# Mutating a nanobody against an archaeal glutaredoxin family protein

A glutamate on a helix of an archaeal glutaredoxin family protein presents a negative charge between an isoleucine and a tyrosine. This protein is our target, and the binder is a 117-residue nanobody whose three binding loops, CDR1, CDR2 and CDR3, gather around that glutamate. All structures and binding effects described here come from computation rather than measurement.

Target sequence: MRFVLYQMETCPFCKHFRRMFFRDVPDGETVMLSGHEDPGWIEYSLDYVPTVIAYDEEGREADRLGAERLVGINRDRWEEWKDRVMKES

Starting nanobody: QVQLQESGGGLVQAGGSLRLSCKASGIILSEAVTTWYRQAPGKERELVALINIYGGTYTVDSVKGRFTISRDNVQNTVYLEMNNLKPEDTAVYYCNAKRGGVGVAYWGQGTQVTVSS

Predicted complex (target, then binder):
């Protein structure tokens, strides 16, 4: 299972979550969107950042965890989601 | 083996239209993000339009309203419909297909579009 973090540089919730993401997924990958007009919003079908997408070995999206409006991704949501996705792999 | 085959390029007068096709084998385009790029002589390759796995589309401002990307899942083919063509649209157009975020991408050989003034 591969994890990719989608984020924006100016996003405070992204800055907070990035540390937690790389602590738990040190070989994880990230994509930085340049702003609200970045094609990545459509390319990856993103509603919010930060968003983490889990990809299987064939590169298909297995699941995703996105920020909630005004909250971001808290530790409990991240850990529960990650553990579920890892168990399903 | 993944293969992408572009077709539909050619010589057209300014104001004309062309429809490019990207037919895929070895990869299902409804499970991939398909992107059209173009490269004019002496320029870097640039993104023109993309269609995601859900059918959502993105088109760069310079061709917005003139170019439309679409996908036929039965034919496993992505199209770029180009209208009101301008000389500055002259380029080699490439189809790109990618599954996953930063994963491996597959490229076609390209098709030449030449727009005469």
């Amino acid at each position: 299972m591969r994890f990719v973090l989608y984020q924006m540089e100016t996003c405070p919730f992204c800055k907070h979550f990035r540390r937690m993401f790389f602590r738990d997924v040190p070989d994880g990958e990230t994509v930085m969107l340049s702003g609200h007009e970045d094609p990545g919003w459509i390319e990856y079908s993103l509603d919010y950042v930060p968003t983490v997408i889990a990809y299987d070995e064939e590169g298909r999206e297995a699941d995703r965890l996105g920020a909630e409006r005004l909250v971001g991704i808290n530790r409990d949501r991240w850990e529960e989601w990650k553990d579920r996705v890892m168990k399903e792999s | 083996q993944v293969q992408l085959q572009e077709s539909g390029g050619g010589l057209v007068q300014a104001g004309g239209s062309l429809r490019l096709s990207c037919k895929a084998s070895g990869i299902i385009l409804s499970e991939a993000v398909t992107t059209w790029y173009r490269q004019a002589p002496g320029k870097e390759r640039e993104l023109v339009a993309l269609i995601n796995i859900y059918g959502g589309t993105y088109t760069v401002d310079s061709v917005k309203g003139r170019f439309t990307i679409s996908r036929d899942n039965v034919q496993n083919t992505v199209y770029l419909e180009m209208n009101n063509l301008k000389p500055e649209d002259t380029a080699v157009y490439y189809c790109n297909a990618k599954r996953g975020g930063v994963g491996v991408a597959y490229w076609g050989q390209g098709t030449q579009v030449t727009v005469s003034s």

Residues are numbered sequentially along each chain, with no antibody numbering scheme. The glutamate, target E43, forms a salt bridge with binder K98 and also meets binder V33, L50 and N52. In CDR2, L50 and Y58 rest against target I42, N52 hydrogen-bonds to its backbone, and Y54 lies on target S45. CDR3 residues 99 to 102 reach target G59, Y55 and E29.

Each mutant is built on, and compared with, the best design so far, called the template. At first this is the starting nanobody.

## L50Y/Y58R/G101A/V102Y

With L50Y/Y58R/G101A/V102Y in place, the target is predicted to be engaged far less well than by the template. Binder L50 and Y58 originally cover target I42, while G101 and V102 meet target Y55 and E29. The mutant has no reliable bound structure. Added bulk and charge beside the nonpolar I42 may be responsible, but the four mutations cannot be separated.

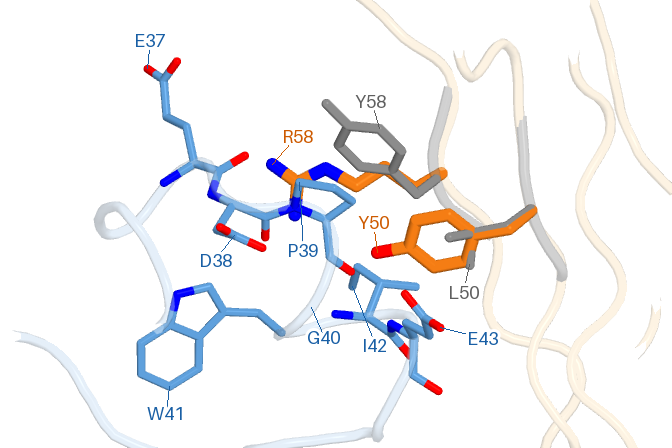
L50Y and Y58R are overlaid on the template's pose near target P39, I42 and E43, with old side chains gray, new ones orange and target residues blue. Here and below, any dashes link polar atoms that lie close in one sampled model; only those that persist from model to model count as bonds in the text.

## L50G/Y54R

Predicted binding after L50G/Y54R is much worse than that of the template. Glycine removes the side chain that lay against target I42 and E43, and arginine replaces the ring on target S45 with a flexible, charged group. The model cannot place this mutant with confidence, so a cavity at binder position 50 is only a possible explanation.

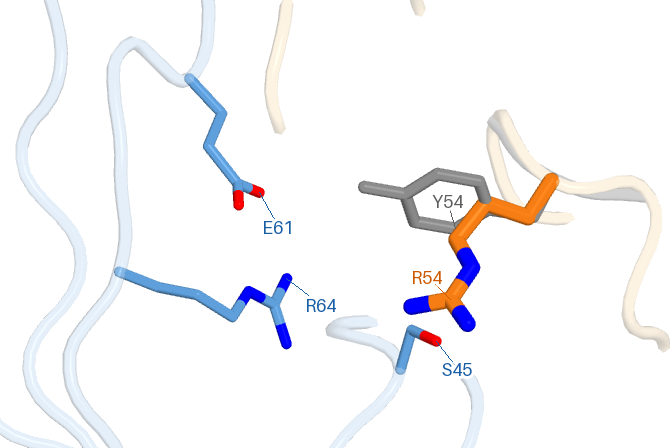
Y54R is superimposed on the template's pose beside target S45, E61 and R64.

## V33H

With V33H, the modelled binder appears to hold the target far less tightly. Binder V33, in CDR1, sits against target E43, and no trustworthy pose emerges once it becomes histidine. Because this mutation stands alone, the loss belongs to position 33. The larger, polar ring probably does not fit where several binder side chains converge on one glutamate.

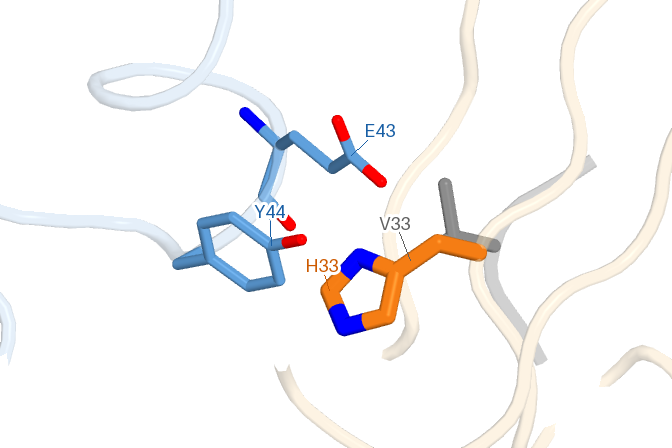
V33H is shown with target E43 and Y44.

## G56R

The computed interface for G56R is likely about as good as the template's. Binder G56, in CDR2, only grazes target I42, whereas arginine lies against it. Elsewhere, binder N52 gains a hydrogen bond to target S45, and binder V102 meets target R2. Extra contacts need not bring a net gain, perhaps because ordering a long side chain has its own cost. The template is unchanged.

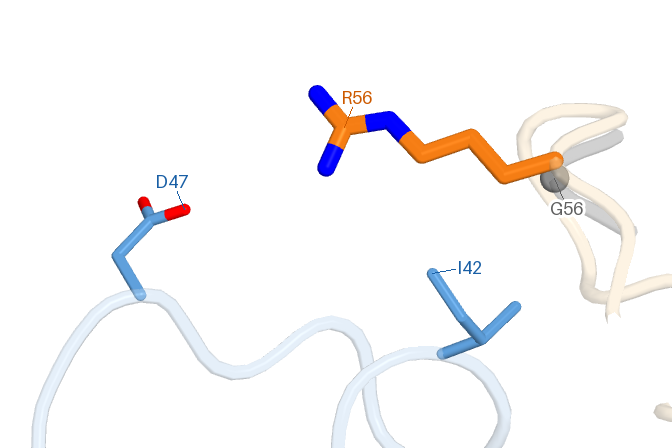
G56R is shown with target I42 and D47.

## K98F/G101F

The K98F/G101F mutant, set against the template, is predicted to be a much weaker binder. Phenylalanine cannot reproduce the salt bridge from binder K98 to target E43, and the second ring arrives where the backbone of binder G101 hydrogen-bonds to target Y55. With no dependable pose to inspect, either CDR3 mutation could be at fault.

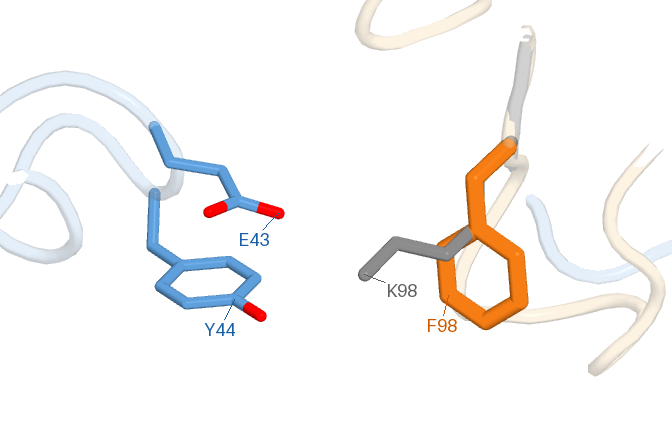
K98F is overlaid on the template's pose next to target E43 and Y44.

## K98Y

With K98Y in place, the target is expected to be engaged less well than by the template. The tyrosine still reaches target E43, but a hydrogen bond replaces the salt bridge. This single mutation suggests that a neutral donor is a poor substitute for a positive charge opposite the carboxylate. The template keeps its lysine.

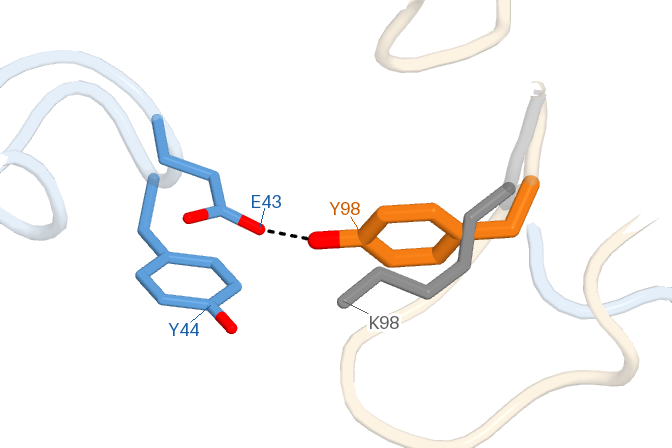
K98Y is shown with target E43 and Y44.

## L50R/Y54L/Y58L/G100M

Computed binding after L50R/Y54L/Y58L/G100M falls far below that of the template. The three CDR2 mutations alter side chains covering target P39, I42, E43 and S45, while methionine replaces a CDR3 glycine whose backbone bonds to that of target G59. No convincing complex is found, and too much changes at once to assign a cause.

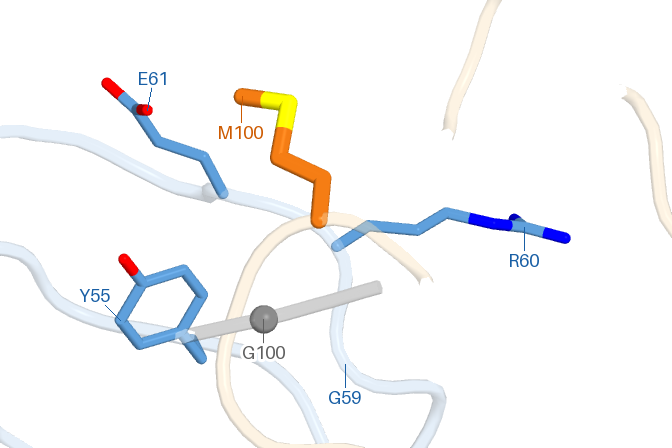
G100M is laid over the template's pose near target Y55, G59, R60 and E61.

## V33A

With V33A, the modelled binder appears to hold the target about as tightly as before. Alanine still contacts target E43. In addition, binder framework residue L47 meets target P39, and binder R99 hydrogen-bonds to the backbone of target E58. Taken with V33H, this suggests that position 33 tolerates shrinking more readily than growing. The mutation is not adopted here.

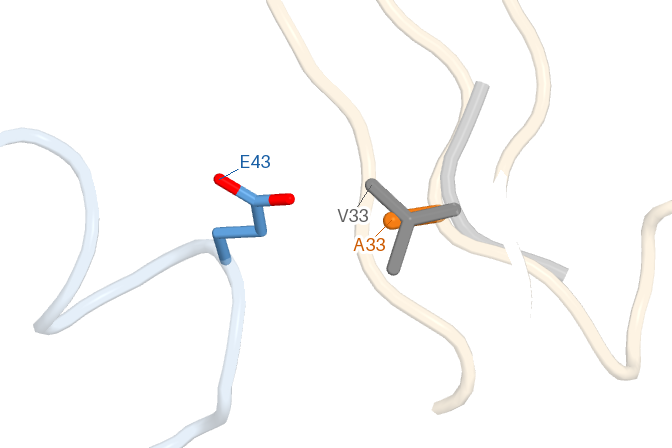
V33A is shown with target E43.

## G56E/G100A

The predicted interface for G56E/G100A is likely worse than the template's. Binder E56 merely brushes target I42 and S45. Binder A100 loses the backbone hydrogen bond that glycine made with target G59, and binder V102 leaves target E29. Even a methyl group may disturb this part of CDR3, although the new negative charge in CDR2 could also contribute.

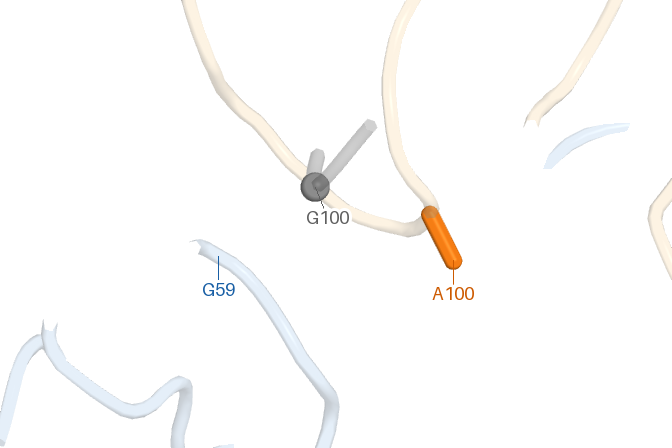
G100A is shown near target G59, with the template laid onto the mutant's pose.

## E31W

Compared with the template, the E31W mutant is a weaker binder in the prediction. Binder E31, in CDR1, lies just within reach of target R60, while tryptophan finds no lasting contact. The mutation may give up a loose attraction between opposite charges without burying the large ring in return.

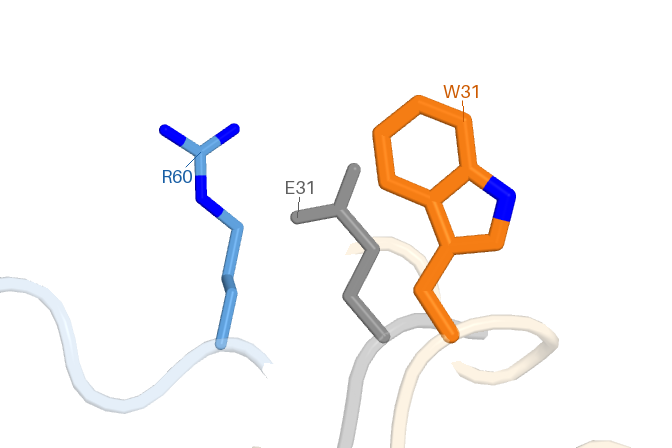
E31W is shown with target R60.

## L50F/T57D/G101R/V102R

With L50F/T57D/G101R/V102R in place, predicted engagement of the target is far poorer than with the template. Binder L50 originally rests on target I42 and E43, T57 skims I42, and G101 and V102 meet target Y55 and E29. The mutant's placement is too uncertain to define new contacts. Crowding at binder position 50 and repulsion between the new arginines and target R2 are both plausible.

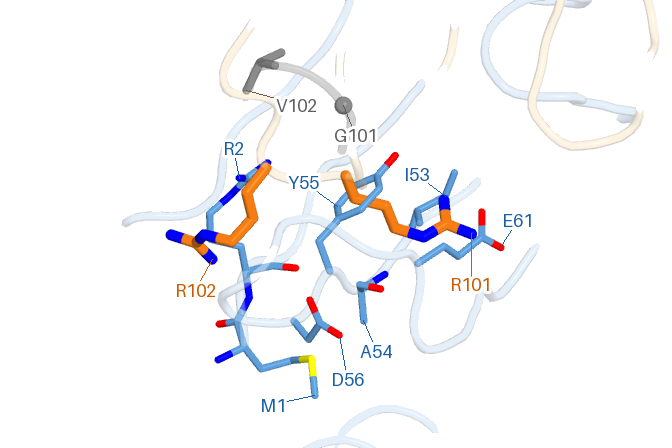
G101R and V102R are overlaid on the template's pose near target R2, Y55, D56 and E61.

## Y58L/G101D

Modelled binding after Y58L/G101D is much worse than that of the template. Leucine replaces the binder ring on target P39 and I42, and aspartate introduces a charge where glycine bonded to target Y55. Again, no reliable pose results. A carboxylate could be costly to bury near the target's tyrosines, but the missing ring may matter as much.

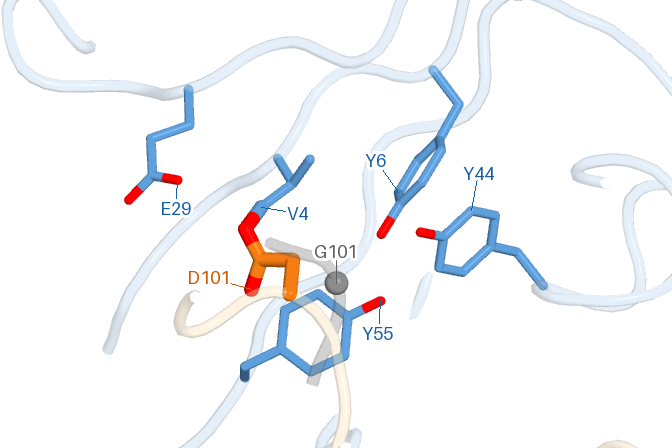
G101D is shown with target V4, Y6, E29, Y44 and Y55.

## G56R/V102P

With G56R/V102P, the binder is predicted to hold the target more tightly. As with G56R alone, binder R56 lies on target I42 and binder N52 gains a hydrogen bond to target S45. Binder position 102 now exchanges its contact with target E29 for V4 and V31, two nonpolar residues on the target's strands.

Since G56R alone made little difference, the proline probably supplies the gain. Its hydrocarbon ring suits the valines, and its restricted backbone may steady CDR3. Both mutations pass into the new template.

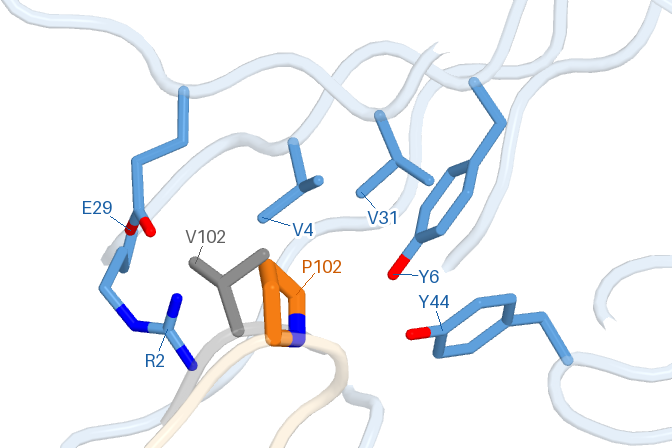
V102P is shown with target V4, Y6, E29, V31 and Y44.

## Y58F

The computed interface for Y58F is likely on par with that of the new template. Phenylalanine covers target P39 and I42 just as tyrosine does, suggesting that the ring does the work at this CDR2 position and the hydroxyl adds little. The template stays as it is.

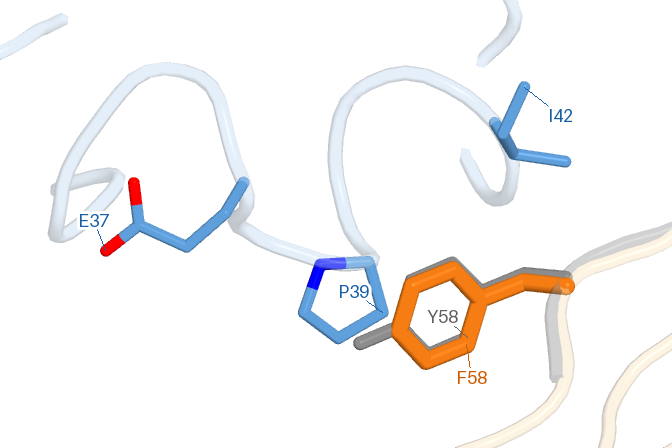
Y58F is shown with target E37, P39 and I42.

## Y54F/Y58E

The Y54F/Y58E mutant is expected to be a weaker binder than the template. Binder F54 keeps the contact with target S45 and adds one with R64. Binder E58 still meets target I42 but no longer covers P39. Trading a ring for a charge on this nonpolar patch is the likelier cause, although neither mutation is tested alone.

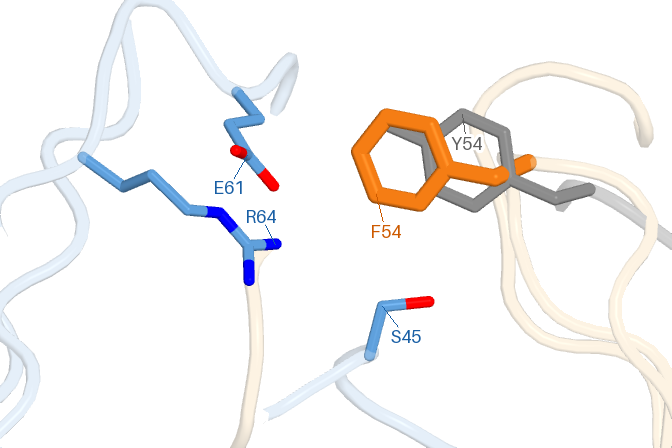
Y54F is shown with target S45, E61 and R64.

## G100P

With G100P in place, the target is predicted to be engaged far less well. In the template, the backbone of binder G100 hydrogen-bonds to target R2 and G59. Proline loses both bonds and only skims target Y55 and G59, while binder P102 slips off target V31. Proline lacks an amide hydrogen and cannot adopt many of glycine's conformations, which may explain why it suits position 102 but not position 100.

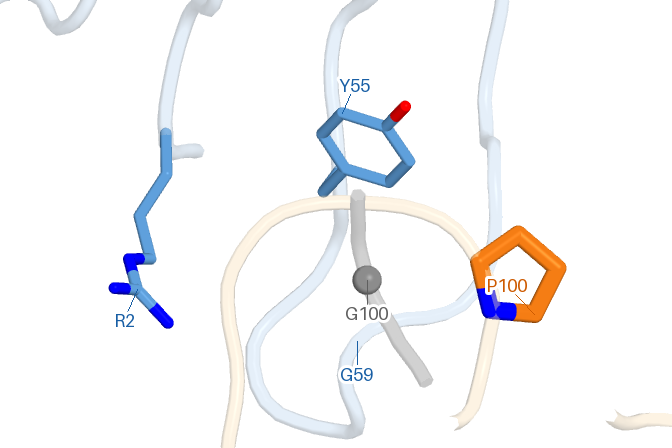
G100P is shown with target R2, Y55 and G59.

## V33A/Y58F/K98R/G101L

Predicted binding after V33A/Y58F/K98R/G101L is better than that of the template. Binder R98 retains the salt bridge to target E43, adds a hydrogen bond to its backbone and lies against target Y44. Where binder G101 made only glancing contacts in this template, leucine rests on target R2, Y55 and G59. It also takes over the backbone bond to G59 as binder G100 loses both of its hydrogen bonds. Binder F58 stays on target P39 and I42, while binder A33 scarcely reaches E43.

V33A and Y58F were each about neutral in earlier templates, so the gain probably comes from K98R, G101L or both. All four mutations are carried forward.

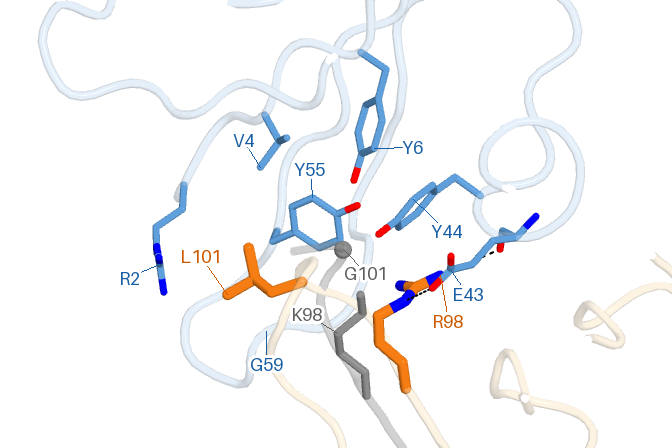
G101L and K98R are shown with target R2, E43, Y44, Y55 and G59.

## A105R

With A105R, the modelled binder appears to hold the target more tightly than the template does. Binder A105, in CDR3, has no consistent partner. Arginine is long enough to form a second salt bridge to target E43 and a hydrogen bond to target Y44. These bonds seem to outweigh the loss of some close contact between binder R98 and E43, and between binder P102 and target Y6. A105R joins the template.

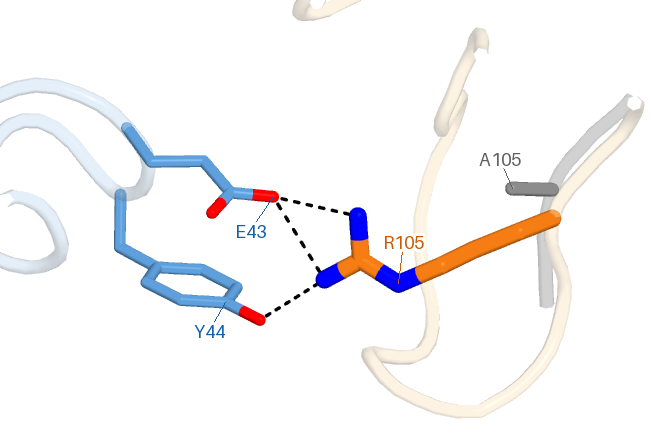
A105R is shown with target E43 and Y44.

## L50W/Y54H

The computed interface for L50W/Y54H is likely far worse than the template's. Binder L50 fits against target P39, I42 and E43, and binder Y54 against target S45, but the mutant has no credible bound arrangement. Tryptophan may be too large for the leucine's place, though the histidine cannot be excluded as a cause. Neither mutation is kept.

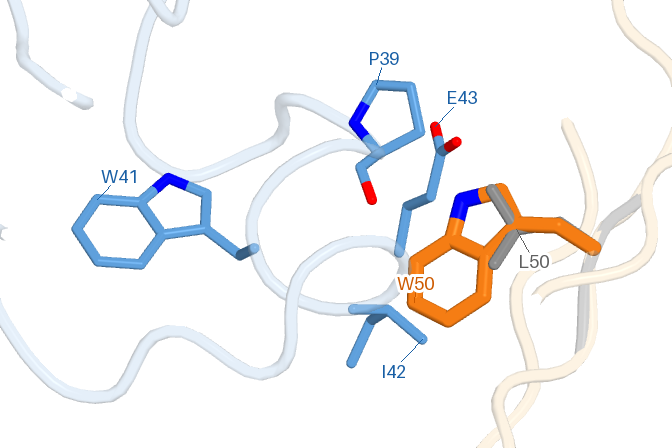
L50W is superimposed on the template's pose beside target P39, W41, I42 and E43.

## V33A/G56R/Y58F/K98R/G101L/V102P/A105R

The best design overall is the template obtained with A105R, which carries these seven mutations. It is predicted to bind far better than the starting nanobody, and its interface is modelled with confidence.

Final nanobody: QVQLQESGGGLVQAGGSLRLSCKASGIILSEAATTWYRQAPGKERELVALINIYGRTFTVDSVKGRFTISRDNVQNTVYLEMNNLKPEDTAVYYCNARRGLPGVRYWGQGTQVTVSS

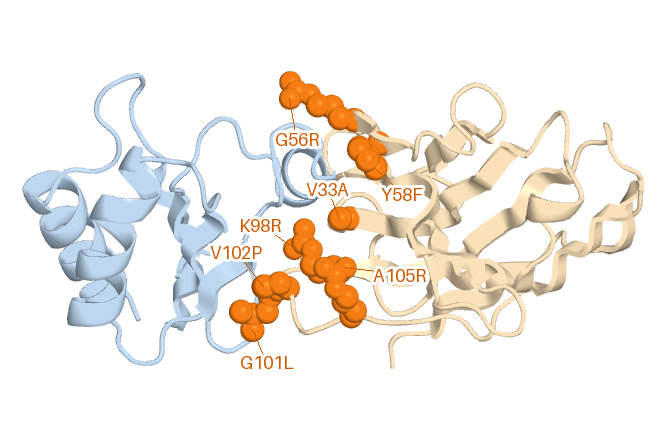
The whole final complex shows the target in pale blue and the binder in pale orange, with side chains that differ from the start as orange spheres.

## What this target wants from a binder

The predictions favor positive charge around target E43. Arginines at binder positions 98 and 105 both form salt bridges with it and also reach target Y44. On the neighboring patch of target P39 and I42, they favor leucine at binder position 50 and an aromatic ring, tyrosine or phenylalanine, at 58. Every mutant that replaces L50 fares far worse, though each also carries other mutations. Binder N52 supplies hydrogen bonds to target I42 and S45, with L47, Y54 and R56 completing the contacts on this side.

Toward the target's strands, the favored CDR3 has glycine at 100 followed by nonpolar residues: leucine at 101 against target R2, Y55 and G59, and proline at 102 against target V4, V31, Y44 and Y55.

The predictions argue against a bulky residue at binder position 33, a neutral ring at 98, proline at 100 and tryptophan in place of E31. With less certainty, because the evidence comes from combined mutations, they also discourage other side chains at 100 and charged ones at 58 or 101.